The surface this binder covered, on a target known as Lipoprotein, was mostly helical, with a few strands and loops, and it mixed aromatic and aliphatic side chains with charged ones. The binder was an 84-residue minibinder with four helices. All structures and shifts in binding described here were computed, and none was checked by experiment.

The target sequence: MTKIKLALLLPLFLAGCTMSDGELRNAYAQHYQQPAAYVETYKQKIASMDINTLAQYAAAEDKKKMRGQPRLKIDQFITIENVQAKGNRVVYDYSLSESWLALSADKQREKQINMNKDLIYRTCSLETVRLAQAKGLEEEHNYYSQYPDKIAFTLRTSAQICMQNGFTQ

The starting binder: MIRALLKEINKIFKKRKVKPPPGTIISYDEPEDLNDDLLLVAAGHYALKALNLQRDGADKEDIEEAFRKAVKHFEEFQKREREK

Co-folded model of the target and the binder:
Amino acid sequence: MTKIKLALLLPLFLAGCTMSDGELRNAYAQHYQQPAAYVETYKQKIASMDINTLAQYAAAEDKKKMRGQPRLKIDQFITIENVQAKGNRVVYDYSLSESWLALSADKQREKQINMNKDLIYRTCSLETVRLAQAKGLEEEHNYYSQYPDKIAFTLRTSAQICMQNGFTQ
Amino acid sequence: MIRALLKEINKIFKKRKVKPPPGTIISYDEPEDLNDDLLLVAAGHYALKALNLQRDGADKEDIEEAFRKAVKHFEEFQKREREK
Repeated sequence: MTKIKLALLLPLFLAGCTMSDGELRNAYAQHYQQPAAYVETYKQKIASMDINTLAQYAAAEDKKKMRGQPRLKIDQFITIENVQAKGNRVVYDYSLSESWLALSADKQREKQINMNKDLIYRTCSLETVRLAQAKGLEEEHNYYSQYPDKIAFTLRTSAQICMQNGFTQ
Repeated sequence: MIRALLKEINKIFKKRKVKPPPGTIISYDEPEDLNDDLLLVAAGHYALKALNLQRDGADKEDIEEAFRKAVKHFEEFQKREREK
């Protein structure tokens, strides 16, 4: 992207406030579409798993993304502290940075709302996640203001939450 | 023009049959550490975050930061394509 293209795009940020919820869901679905063979392989992999084994498998796969590090900074605000299974749930623990805690209450609320929508639209668009949800998998994302003692907020995904947000199946 | 960027990314996705990873964790901090397919996944992820923020009426700075990250990842992808 050239400097000219970036400069031309700035005014369009202001003009783009009309995207519907349905249009946004479709944009996520198009981007996160998974090849059918990949989805079928995953379906066969989990077919024999009970829900507790599935949650353990899913947690282990996501924990590999930490590459053996005890904690992984994702961006200026968020560090992943742990991923584990508890029953049918994959539990993600994150710490919020001093930069996050210095934000105004209104700004924190705005970011939390956006993070929730992004999480729901992203996870509900991944067909492998939908297959796991059909077997009862749920996700719990705990954001700590002081890890591990004080949770600031929790974000959740499940088959029911995906359906409540306009995703089918 | 966030939608235009995302549309371009998705055309390349389709042509390359990119496989978005199955898990929920997104760790796309630095473009230099990602393979070409993951660069496209990250670019689209940040473009979608920018669209989400725009839909919610977020501050311009937050929208621009998300879009800048999308562009950063996509430009790294384009650079590697030119160097082949």

Each trial mutated the current lead, initially this starting binder, and was compared with it.

The first trial paired Ile26Thr in helix 2 with Leu48Phe in helix 3, and ranked about level with the start. Position 26 still rested on the target's Arg122. The phenylalanine kept leucine's contacts and added target Leu24, but two hydrogen bonds disappeared elsewhere, perhaps offsetting that gain.

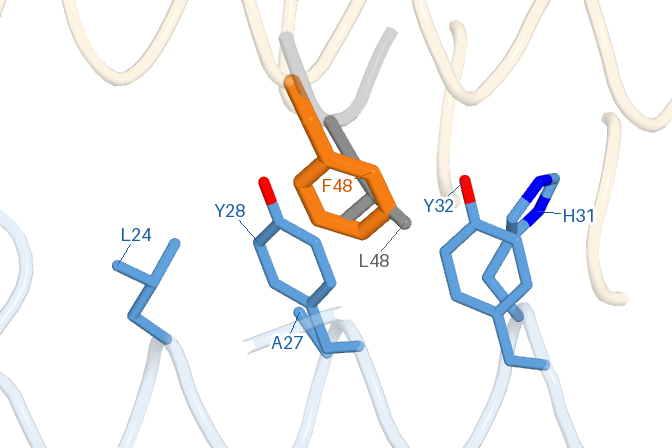
Leu48Phe is shown with the old side chain gray, the new one orange, and target Leu24, Ala27, Tyr28, His31 and Tyr32 blue. Only one of the repeated predictions is pictured each time, with dashes for its possible hydrogen bonds; the description keeps to bonds found in a majority of the models.

Next, Asn10Leu in helix 1 and Gly23Gln in the following loop left predicted binding much the same. Leucine traded a hydrogen bond to the target's His31 for added packing on Gln30, while glutamine, like glycine, only grazed the surface.

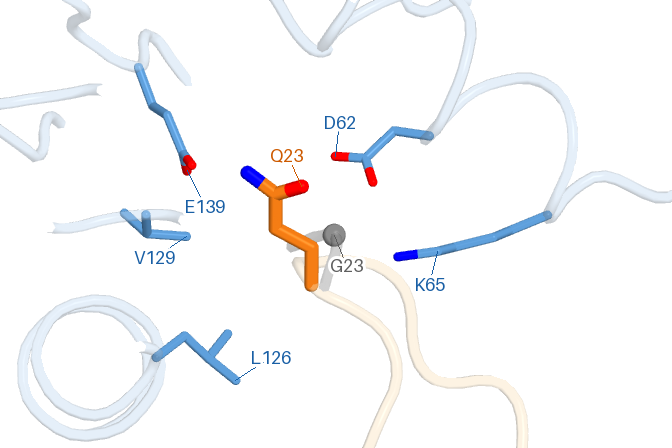
Gly23Gln appears with target Asp62, Lys65 and Leu126.

Gln54Glu, in helix 3, made no real difference to the ranking. A hydrogen bond to the backbone of target Phe13 vanished with the amide, which suggested it had contributed little.

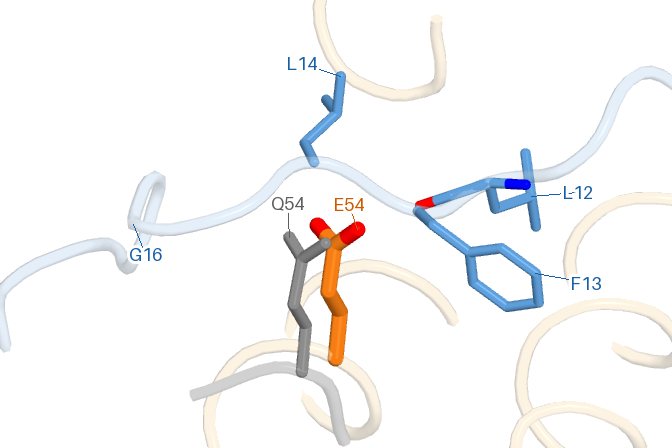
Gln54Glu is drawn with target Leu12 and Phe13.

Leu6Asn in helix 1 and Lys69His in helix 4 together ranked alongside the start. The polar asparagine gave up packing on the target's His31, and position 69 went from marginal contact to none that lasted. Nothing had yet been carried forward.

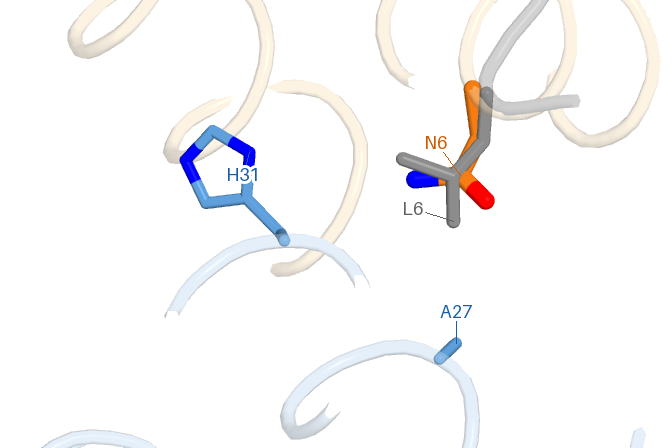
Leu6Asn is shown with target Ala27 and His31.

Leu38Glu, in helix 3, was predicted to improve binding and became the current lead. Neither side chain touched the target steadily in this comparison, so direct contacts did not explain the result. Elsewhere, the binder's Pro21 and Pro22 gained backbone hydrogen bonds to target Gln34 and Thr128.

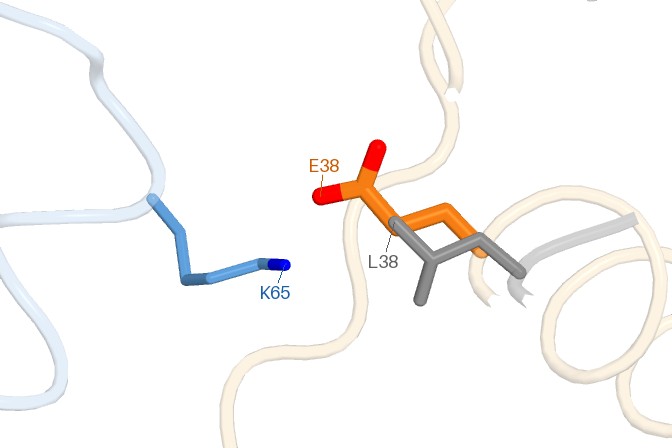
Leu38Glu appears with target Lys65.

Pro22Gly, in the loop after helix 1, was predicted to weaken binding. The proline ring had lain against the target's Tyr38, Tyr42 and Thr128, whereas glycine kept only the backbone hydrogen bond to Thr128. The neighbouring prolines also lost their bonds to target Gln34, plausibly because glycine loosened the loop.

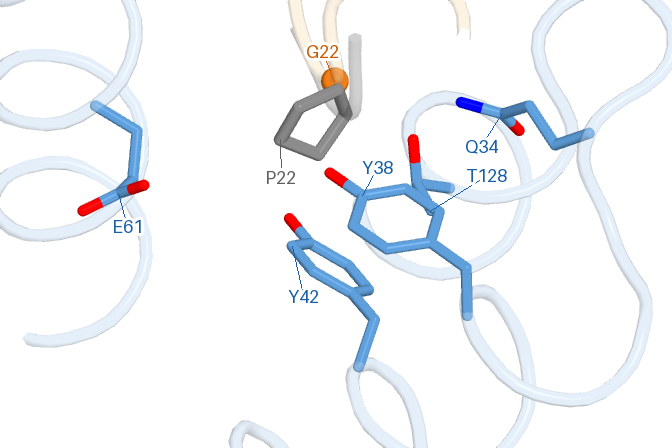
Pro22Gly is drawn with target Gln34, Tyr38, Tyr42 and Thr128.

Arg55Asp in helix 3, combined with Lys69His, ranked lower. Arginine had packed against target Met19 and formed a salt bridge with Asp21. Aspartate paired with target Lys117 instead, but put a negative charge beside Asp21. Since position 69 hardly reached the target, that repulsion was a plausible cause, though it was not isolated.

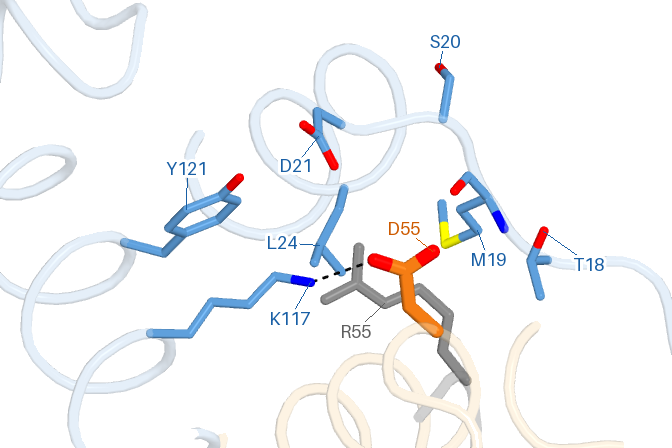
Arg55Asp is shown with target Met19, Asp21 and Lys117.

With Phe13Met, in helix 1, the ranking held steady and the lead stayed. Methionine leaned on the target's His31 as phenylalanine had, so an aromatic ring seemed unnecessary there.

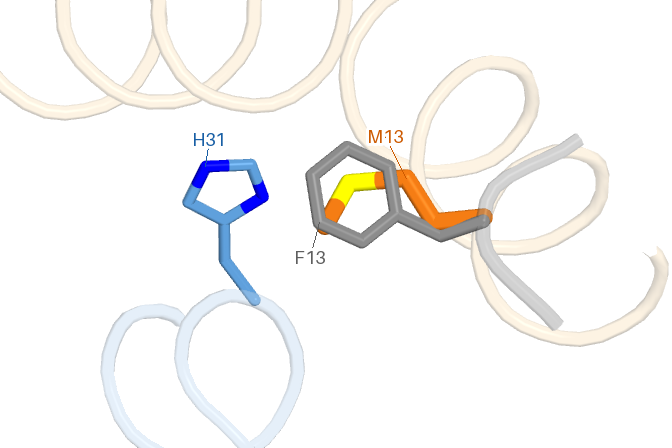
Phe13Met appears with target His31.

Leu48Val and Lys49Tyr, neighbours in helix 3, were together predicted to impair binding. The shorter valine no longer reached target Tyr32, while tyrosine settled against target Asp118, which lysine had only brushed. The binder's proline loop also lost contacts. Poorer filling at position 48 may have mattered, but either mutation could have been responsible.

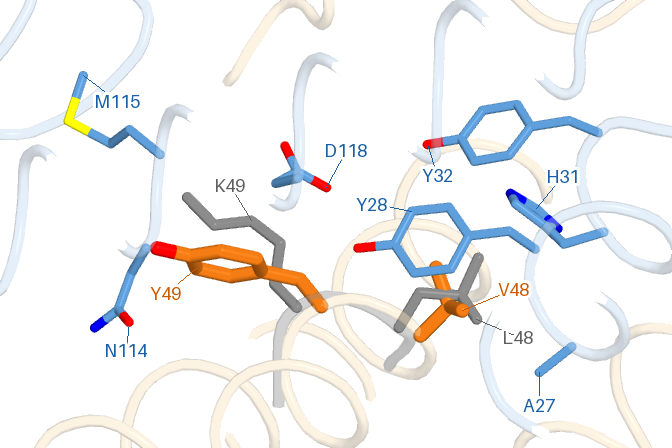
Leu48Val and Lys49Tyr are drawn with target Tyr28, His31, Tyr32 and Asp118.

Phe13Met returned alongside Asp29Leu, in the loop after helix 2, and the pair was predicted to boost binding. Both joined Glu38 in the current lead. Position 13 still touched target His31, but where aspartate had lacked a steady partner, leucine met the target's Leu72 on a strand. Because Phe13Met alone had changed little, this new hydrophobic contact was the likelier source of the gain.

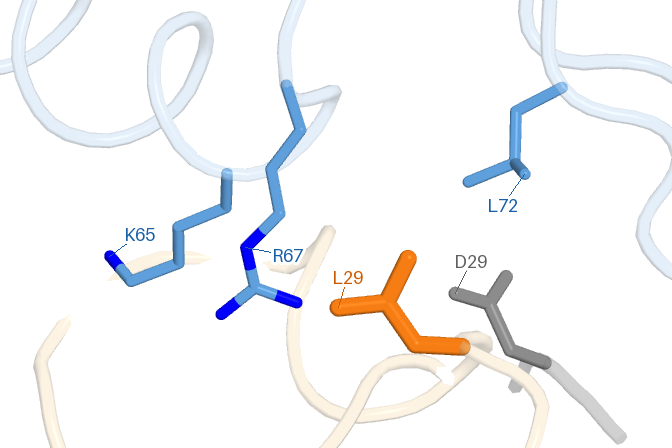
Asp29Leu is shown with target Lys65, Arg67 and Leu72.

Leu40Thr with Lys49Ile, both in helix 3, ranked even with the new lead. Position 40 remained at the fringe of target His31. Isoleucine gained contact with target Asp118, while two hydrogen bonds to target Asn114 were lost nearby, possibly an even exchange.

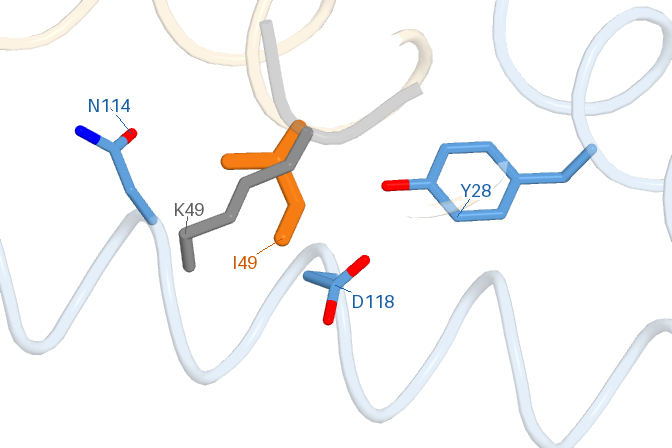
Lys49Ile appears with target Tyr28, Asn114 and Asp118.

Gly44Ser, in helix 3, was predicted to diminish binding sharply. Glycine had scarcely touched the target's His31, whereas serine pressed against it and formed a hydrogen bond. Yet the binder's Leu6 lost its hold on His31, and its Pro20 let go of target Gln34. Probably even a small side chain crowded this spot, costing more than a new bond could repay.

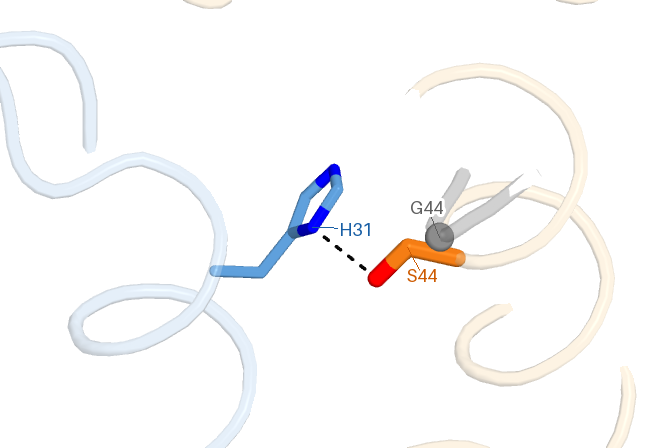
Gly44Ser is drawn with target His31.

Arg55Ala left predicted binding essentially unchanged. Alanine gave up the salt bridge to target Asp21, the hydrogen bond to Met19 and most packing on Met19 and Leu24. In hindsight, the earlier aspartate result looked more like the cost of repulsion than of losing arginine.

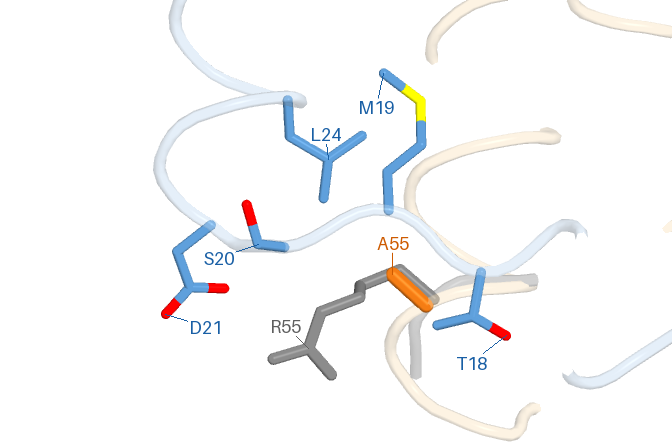
Arg55Ala is shown with target Met19, Asp21 and Leu24.

Asn52Met and Arg55Ser, in helix 3, ranked about the same as the lead. Methionine replaced hydrogen bonds to the target's Tyr28 and Asn114 with broader packing that took in Asn114 and Asp118. Serine still bonded to the backbone of target Met19, and the Asp21 salt bridge again seemed dispensable.

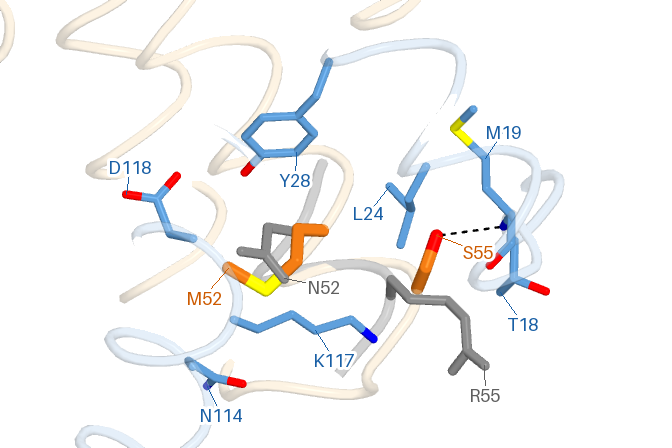
Asn52Met and Arg55Ser appear with target Met19, Tyr28, Asn114 and Asp118.

Asp33Leu, in the loop before helix 3, and Asp62Glu, in helix 4, produced no clear shift in rank. Position 33 lost a backbone hydrogen bond to target Arg67. The longer glutamate reached the target's Lys107 as well as Lys111, but surface salt bridges often add little because water competes for the charges.

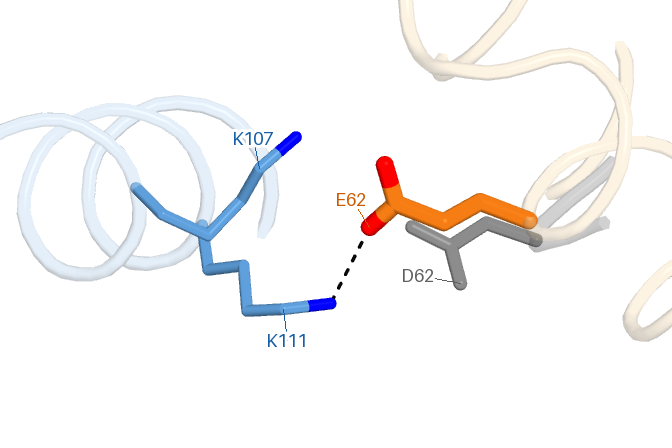
Asp62Glu is drawn with target Lys107 and Lys111.

Arg3Trp in helix 1, together with Arg55Tyr, was predicted to leave binding about where it was. Both rings kept contact with target Met19. Tryptophan also reached target Ala27, and tyrosine replaced the salt bridge to Asp21 with a hydrogen bond. Aromatic bulk apparently offered no net advantage here.

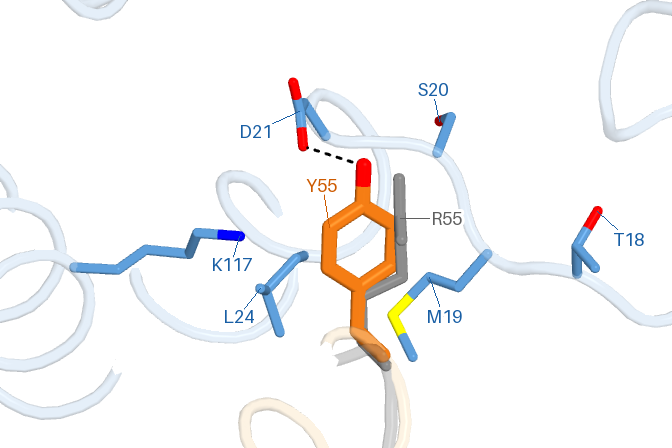
Arg55Tyr is shown with target Met19, Ser20, Asp21 and Leu24.

Arg3Lys ranked on a par with the lead. Lysine kept the positive charge and lay against target Met19 as arginine had, presumably through its similar hydrocarbon stem.

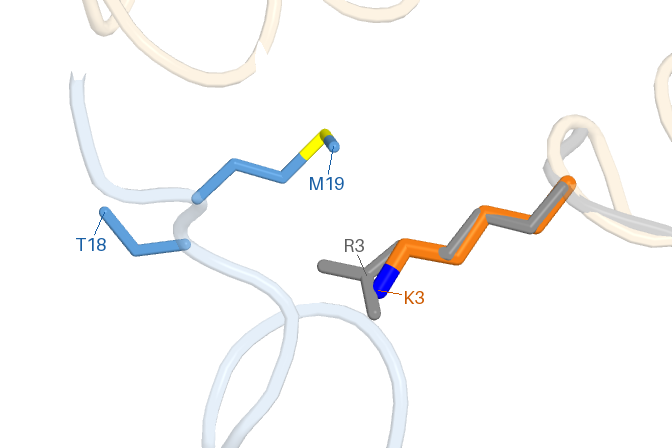
Arg3Lys appears with target Thr18 and Met19.

Asn52Gln had little effect on predicted binding. The longer amide lost the hydrogen bond to target Tyr28, but kept the one to Asn114 and the packing on Leu24 and Lys117, which appeared to suffice.

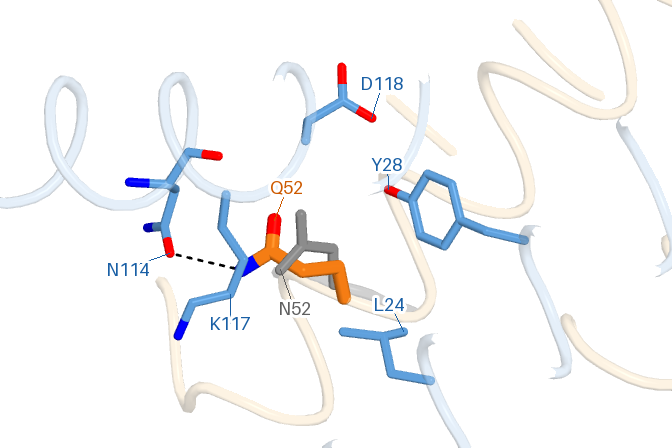
Asn52Gln is drawn with target Leu24, Tyr28, Asn114 and Lys117.

The best design overall therefore carried Phe13Met, Asp29Leu and Leu38Glu. It ranked far higher than the start, and its interface was predicted with confidence.

Its sequence: MIRALLKEINKIMKKRKVKPPPGTIISYLEPEDLNDDELLVAAGHYALKALNLQRDGADKEDIEEAFRKAVKHFEEFQKREREK

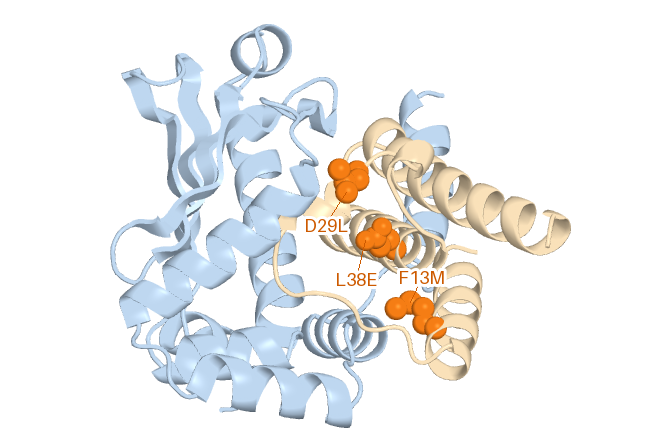
The whole final complex is shown with the target pale blue, the binder pale orange, and Phe13Met, Asp29Leu and Leu38Glu as orange spheres.

So what did this target want from a binder? The predictions favored a close fit around its Tyr28, His31 and Tyr32. On the binder, that meant glycine at position 44, a hydrophobic side chain as large as leucine or phenylalanine at 48, and methionine or phenylalanine at 13. They also favored a rigid proline at 22 and a leucine at 29 facing target Leu72. Glutamate was preferred at 38, where it paired with target Arg67 in the final model, although that contact was absent when the mutation first helped. The binder's Thr24 and His45 supplied hydrogen bonds and its Ile25 hydrophobic packing, but these were never varied.

Binder positions 3, 52 and 55 tolerated quite different side chains, and extra contacts alone did not reliably raise the ranking. The predictions argued against serine at 44 above all, then glycine at 22. Less certainly, because the mutations came in pairs, they argued against an acid at 55 beside target Asp21, and against shortening position 48 while placing tyrosine at 49.